# Designing a nanobody against Aeropyrum pernix peptidyl-tRNA hydrolase

This site on the peptidyl-tRNA hydrolase of Aeropyrum pernix mixes two kinds of chemistry. Its helical surface sets arginines and a glutamate among leucines and a methionine, with the N-terminal loop alongside. A binder has to cover the nonpolar side chains while accommodating charges of both signs.

Target sequence: MTGEGYKQAIVVRRDLGMGRGKAAAQAAHASCEAVFLILESGRPEWRRWLEMWRLQGQAKVVLRVESLAELQEVYSKAVEEGLPASFVRDAGKTQLEPGTPTAAAVGPAPSRLVDRITGGLKLF

Starting nanobody sequence: EVQLVESGGGLVQPGRSLTLSCAASGFSVSIYPMGWYRQAPGKQRELVAAIYGDEKNYADSVKGRFTISRDNAKNSIYLQMNSLRPEDTALYYCAAVLSEDLRLYWGQGTQVTVSS

This is the structural model for those sequences.
């Protein structure tokens, strides 16, 4: 897209060794929670980003980190930059301990802003 | 009831221009993001242009040739299509996202055919 593009970056912990189905479910959870956060926030700018992202096809990228600390850093940086962000934990119905942080999402937001947070991360 | 009604399609020669119109009812075009999609036979529907407030976005394949615009008084958006190519042949749809339900609303489409 020429002009302002919109995307959501979903960041998943690869160090946890989740199976493909579990990792996909955690990514989906993070993506949805970020949308719910925007809808509940009352922030007009975030809602405009969500609406434009929806209209433009909801572009997503799934990226990886190798530790809890890296995941927390992504989340904290997104919050500091004023971006919608989610941080999700496993419900404990798997091999992971209950409440284990597994994934985060940044955006949907303008791609240039999302890239400042996640542009250095590798694809999952 | 939300309705989007496209018009202005037709058969044109390559290199010519067309203007598509989309009249909206049931909401204000000034408030919500709107856009134009197109679908060629056997292909997936693709976004062509979007408008939200003063922000405009275009697909790379139409940049510099197509212009999206809005007229709040007529509650309409437009797609000015210049330097048309056979590859622009498609059914063109108007679309909107309303924040209240986040549904993607569609018109019925208007056909644009570019051929000699």
């Amino acid at each position: 897209m020429t002009g302002e593009g919109y995307k959501q970056a979903i960041v998943v912990r690869r160090d946890l060794g989740m199976g493909r189905g579990k990792a996909a479910a955690q990514a989906a959870h993070a993506s949805c929670e970020a949308v719910f956060l925007i809808l509940e926030s009352g922030r007009p700018e975030w809602r405009r980003w969500l609406e434009m992202w929806r209209l433009q096809g909801q572009a997503k990228v799934v990226l990886r980190v190798e530790s809890l600390a890296e995941l927390q850093e992504v989340y904290s940086k997104a919050v500091e930059e004023g971006l919608p962000a989610s941080f999700v934990r496993d419900a404990g119905k798997t091999q992971l301990e209950p409440g284990t942080p597994t994934a985060a999402a940044v955006g949907p937001a303008p791609s240039r802003l999302v890239d400042r947070i996640t542009g250095g991360l590798k694809l999952f | 009831e939300v309705q989007l009604v496209e018009s202005g399609g037709g058969l044109v020669q390559p290199g010519r221009s067309l203007t598509l119109s989309c009249a909206a009812s049931g909401f204000s075009v000034s408030i919500y993001p709107m856009g134009w999609y197109r679908q060629a036979p056997g292909k997936q529907r693709e976004l062509v242009a979007a408008i939200y407030g003063d922000e405009k976005n275009y697909a790379d394949s139409v940049k510099g040739r197509f212009t999206i615009s809005r007229d709040n008084a007529k509650n309409s958006i437009y797609l000015q299509m210049n330097s048309l190519r056979p590859e622009d042949t498609a059914l063109y749809y108007c679309a909107a996202v309303l924040s209240e339900d986040l549904r993607l609303y569609w018109g019925q489409g208007t056909q644009v055919t570019v051929s000699s």

All structures and binding outcomes here are computer predictions, not measurements. Numbering runs sequentially along each chain and follows no antibody scheme.

At the start, the binder's Pro33, Tyr52, Val97, Ser99 and Leu102 meet the target helix from Arg47 to Leu55. Its Glu55, Asn57 and Tyr58, in CDR2, hydrogen-bond to the target's N-terminal loop. Each trial modifies the baseline, meaning the best design so far, and is compared with it.

1. Pro33Ala in CDR1 and Leu104Gln in CDR3 together score above the starting design. Alanine keeps proline's packing against target Glu51 and Met52 and adds a backbone hydrogen bond to that glutamate, plausibly because it has the amide hydrogen that proline lacks. Binder residue 104 only grazes target Arg54 and Leu55 in either form. The contacts point to the alanine, but neither replacement is tested alone. Both enter the baseline.

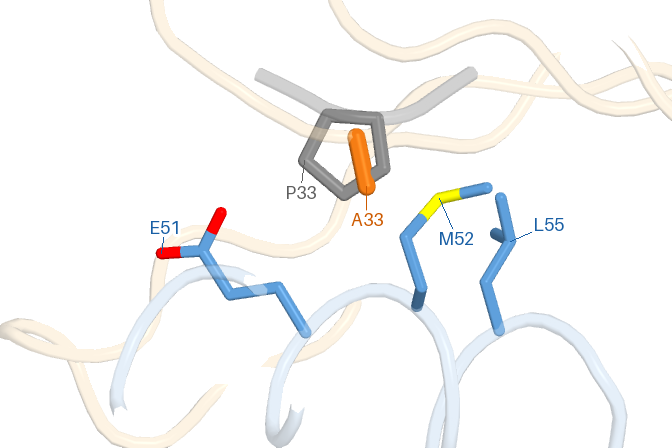
Pro33Ala, with the old side chain in gray, the new one in orange, and target Glu51, Met52 and Leu55 in blue. Here and below, any dashes link polar atoms that lie close in one sampled model; only those that persist from model to model count as bonds in the text.

2. Ala59Tyr in CDR2 leaves predicted binding about the same. Alanine hardly reaches target Met1, and the much larger ring does no more. Small contacts come and go elsewhere without net benefit, so the baseline keeps alanine.

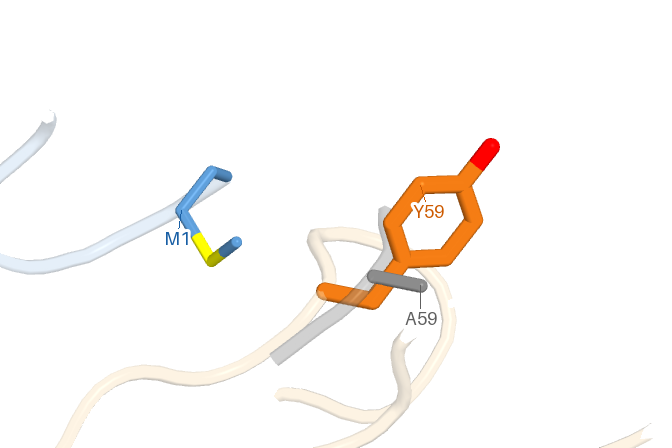
Ala59Tyr beside target Met1.

3. Tyr58Asn, also in CDR2, scores level with the baseline and is not kept. Both residues hydrogen-bond to target Thr2 through their main chain, which probably explains why exchanging an aromatic ring for a small amide matters so little.

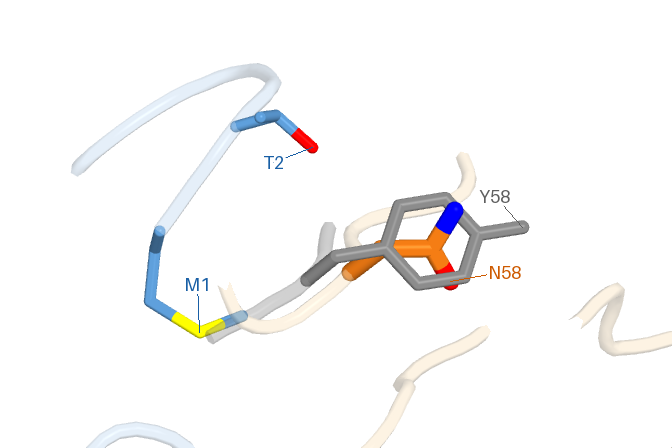
Tyr58Asn with target Met1 and Thr2.

4. With Glu55Tyr in CDR2, the nanobody is predicted to bind more weakly. The glutamate lies against target Tyr6 and hydrogen-bonds to it. The tyrosine variant cannot be placed reliably, so there are no new contacts to read, though a bulky neutral ring may be a poor substitute for a carboxylate here. Glutamate stays.

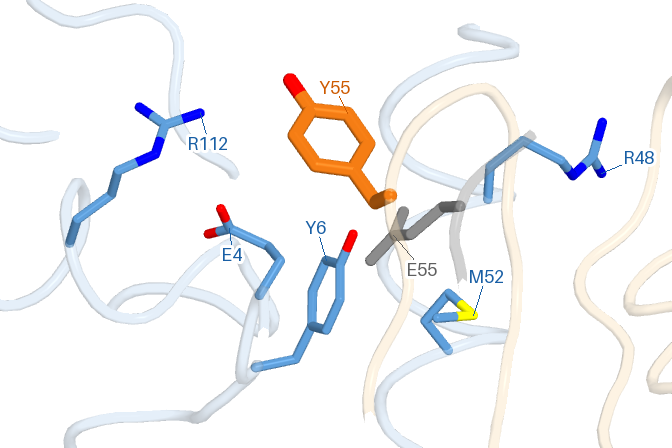
Glu55Tyr among target Glu4, Tyr6, Arg48, Met52 and Arg112.

5. Ala50Met in CDR2 scores below the baseline. Alanine sits just within reach of target Met52 and Leu55, and with methionine no dependable binding geometry emerges. There may be too little room for a long side chain, and the replacement is dropped.

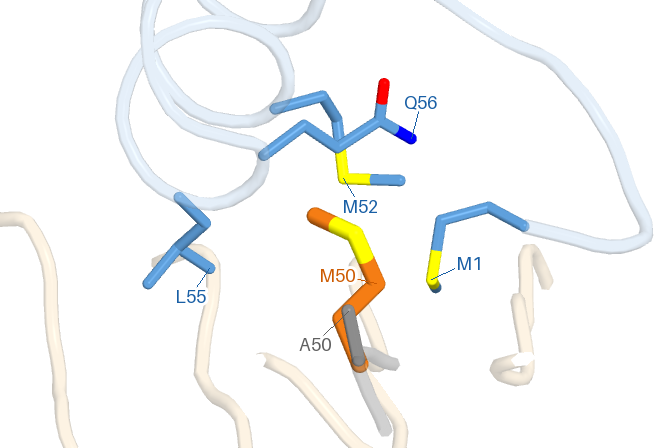
Ala50Met with target Met1, Met52, Leu55 and Gln56.

6. Tyr52Glu in CDR2 and Arg103Ala in CDR3 leave the modelled interaction essentially unchanged. Glutamate rests on target Arg48 and Met52 as the tyrosine does, but brings its negative charge close to target Glu51. Attraction to the neighboring arginine may offset that repulsion. Binder residue 103 only skims target Arg54, before and after. Neither replacement is carried forward.

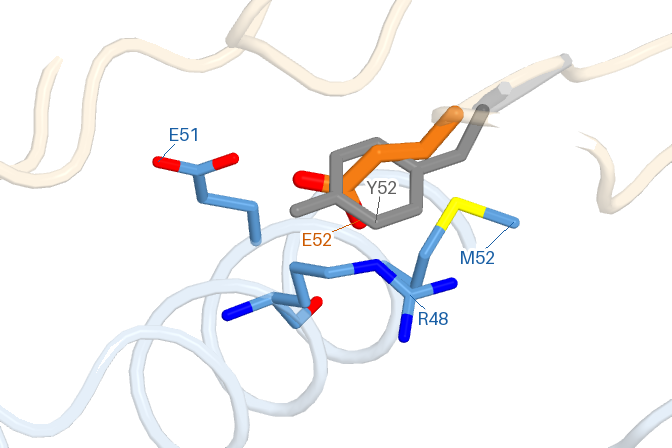
Tyr52Glu with target Arg48, Glu51 and Met52.

7. Ala33Glu in CDR1 is expected to give a far weaker binder. The alanine lies against target Glu51 and Met52, with its backbone bonded to the former, whereas the variant has no trustworthy placement. A likely reason is that a longer, acidic side chain would both crowd this spot and face a like charge. The baseline retains alanine.

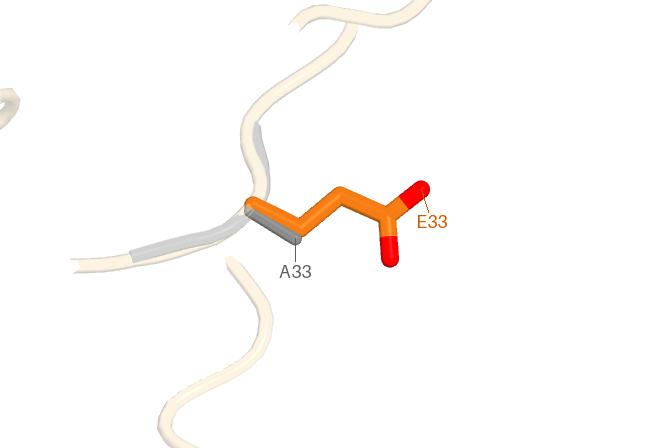
Ala33Glu, with the old binder laid onto the new pose and no target residue near enough to draw.

8. With Tyr32Lys in CDR1, the modelled interaction gets stronger. Tyrosine only brushes target Glu51, while lysine forms a salt bridge with it. The charge pairing appears to outweigh some losses elsewhere: binder Tyr37 and Leu47 no longer pack against target Leu55, and binder Asn57 gives up a hydrogen bond to the backbone of target Thr2. Lys32 joins the baseline.

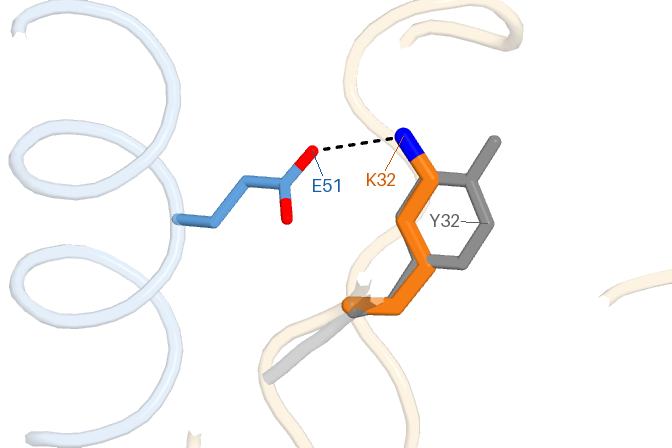
Tyr32Lys beside target Glu51.

9. Ser99Arg in CDR3 is predicted to make the nanobody bind more tightly. Serine hydrogen-bonds to target Arg47 and Glu51. Arginine keeps the packing against that glutamate and forms a salt bridge with it, while its backbone bonds to target Arg47, at the price of bringing two positive charges close. Binder Lys32 loses its salt bridge and Ala33 its backbone bond, but binder Tyr52 gains a hydrogen bond to target Glu51, and binder Gln104 one to the backbone of target Leu55. The benefit may come from this whole rearrangement, and Arg99 is carried forward.

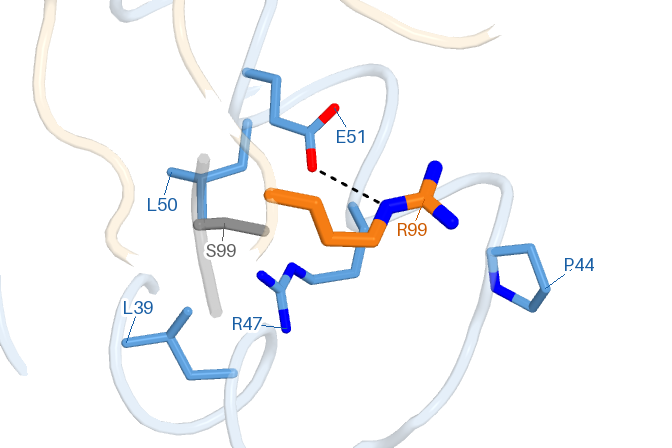
Ser99Arg among target Leu39, Pro44, Arg47, Leu50 and Glu51.

10. Asp54Glu in CDR2 makes no appreciable difference to predicted binding. Neither acid holds a lasting contact with the target, so an extra methylene with the same charge has little to act on. A few contacts shift elsewhere, and the baseline stands.

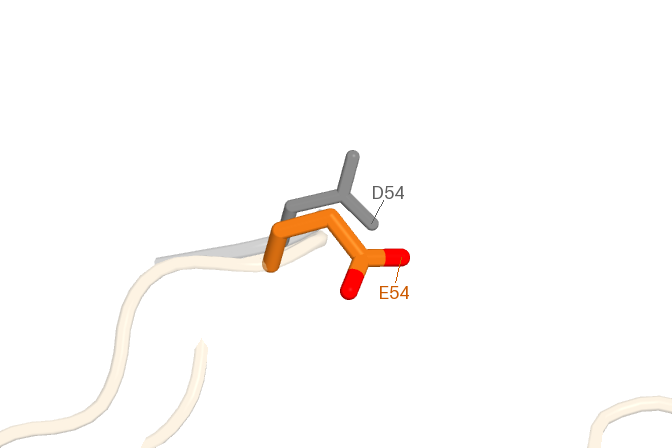
Asp54Glu, with no target residue close enough to be shown.

11. Ser28Thr in CDR1 and Tyr52Leu in CDR2 together score far below the baseline. Binder residue 28 has no persistent contact in either form. Leucine still rests on target Arg48 and Met52 and adds a backbone bond to the arginine, but it loses tyrosine's packing and hydrogen bond with target Glu51. The salt bridge from binder Glu55 to target Arg48 also disappears. These losses cast suspicion on the leucine, although this pair alone cannot settle the matter. Both replacements are discarded.

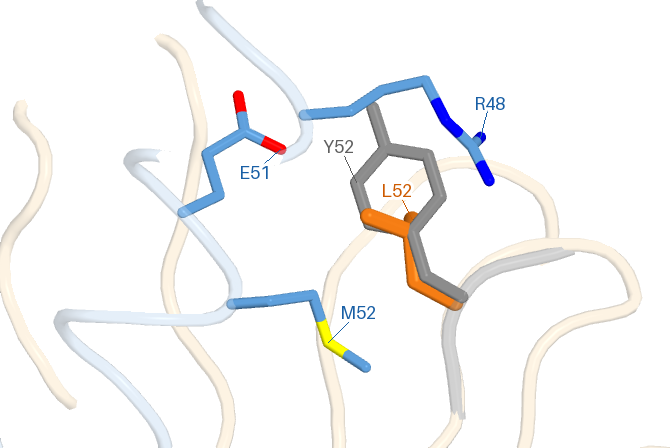
Tyr52Leu with target Arg48, Glu51 and Met52.

12. Asn57Lys in CDR2 makes the modelled interaction much weaker. Asparagine touches target Met1 and hydrogen-bonds to target Gln56. Lysine spreads over target Met1, Gly3, Glu4 and Gln56 and bonds to the backbone of that glutamate, but the hydrogen bond to the glutamine is gone. Binder Ala50, Glu55 and Arg99 also lose packing. Broader contact apparently cannot make up for a well-placed amide, and asparagine stays.

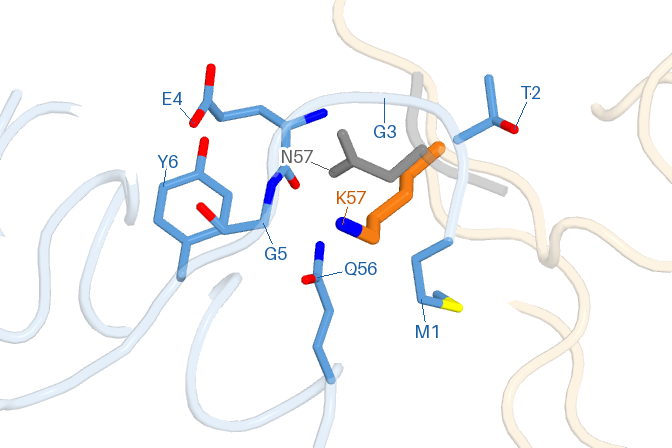
Asn57Lys with target Met1 through Tyr6 and Gln56.

13. Ser28Thr on its own scores about the same as the baseline and is not adopted. Neither side chain engages the target steadily from this CDR1 position. Since the threonine is neutral alone, the large drop in trial 11 is best attributed to Tyr52Leu.

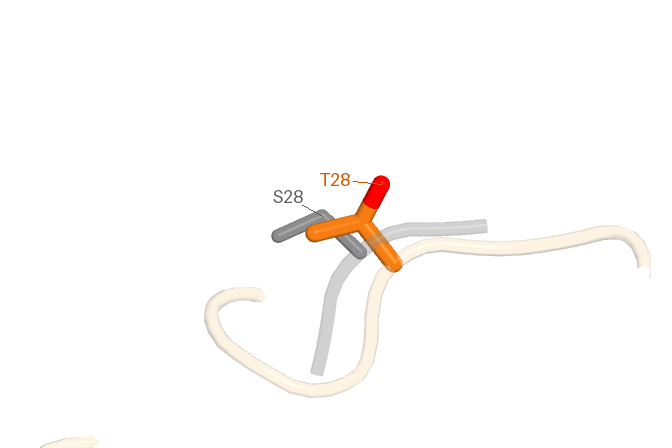
Ser28Thr, with no target residue near enough to draw.

14. Met34Ile in CDR1 with Asn57Leu in CDR2 is expected to be a much weaker binder. Binder residue 34 makes only glancing contact with target Leu55 either way. Leucine lies against target Met1, Gly3 and Gln56, but its side chain cannot hydrogen-bond. Binder Lys32 and Ala33 regain their bonds to target Glu51, while binder Tyr52 loses its own. The parallel with trial 12 suggests that the missing bond to target Gln56 matters, though the isoleucine may contribute. Neither replacement is kept.

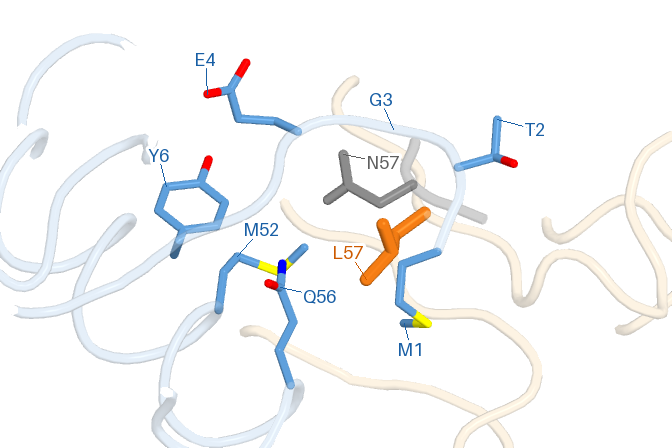
Asn57Leu with the target's N-terminal residues, Met52 and Gln56.

15. Ala50Met, now in a baseline carrying Lys32 and Arg99, is predicted to bind far more weakly. Here the CDR2 alanine sits against target Gln56, and the methionine variant again yields no credible complex. The agreement with trial 5 supports a shortage of space, although no contacts are available to confirm it. Alanine remains.

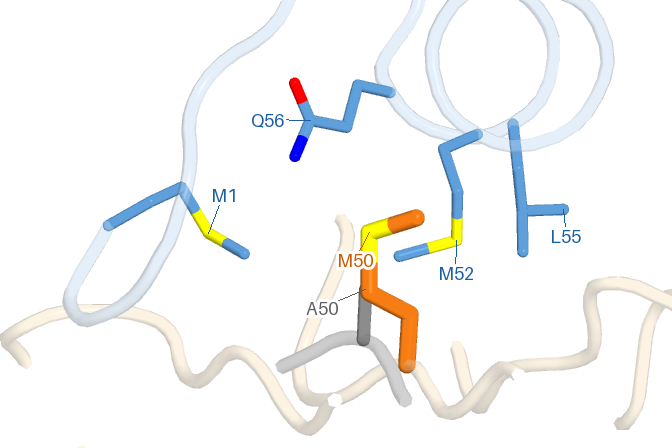
Ala50Met among target Met1, Met52, Leu55 and Gln56.

The best design overall comes from trial 9 and carries Tyr32Lys, Pro33Ala, Ser99Arg and Leu104Gln. It scores far above the starting nanobody, and its interface is predicted with moderate confidence.

Final sequence: EVQLVESGGGLVQPGRSLTLSCAASGFSVSIKAMGWYRQAPGKQRELVAAIYGDEKNYADSVKGRFTISRDNAKNSIYLQMNSLRPEDTALYYCAAVLREDLRQYWGQGTQVTVSS

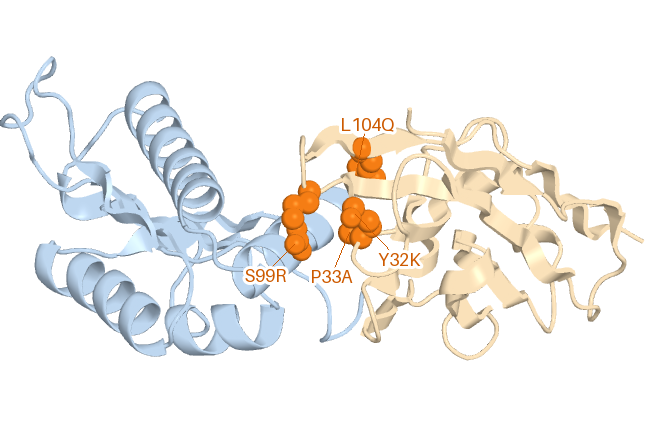
The whole final complex, with the target in pale blue, the binder in pale orange and the side chains that differ from the start as orange spheres.

The predictions favor a binder that surrounds target Glu51 with positive charge and hydrogen-bond donors. Binder Arg99 supplies the salt bridge, Tyr52 a hydrogen bond and packing, and the small Ala33 a close fit. Lysine at binder position 32 helps when introduced, although its salt bridge does not survive the arrival of Arg99. Around this center, binder Val97 and Leu102 provide nonpolar cover for the target's leucines, while binder Tyr37 and Gln104 bond to the backbone of target Leu55. Of these supporting positions only 104 is varied, and never alone.

In CDR2, the predictions favor the short amide of Asn57 facing target Gln56, the carboxylate of Glu55 reaching target Tyr6 and Arg48, and a small residue at binder position 50. The binder replacements to avoid are glutamate at 33, methionine at 50, tyrosine at 55, lysine and probably leucine at 57, and leucine at 52. Glutamate at 52 is tolerated alongside Arg103Ala in an earlier baseline, so that position may need polarity more than a ring. The replacements tried at binder positions 28, 54, 58, 59 and 103, whose side chains scarcely engage the target, offer no predicted gain.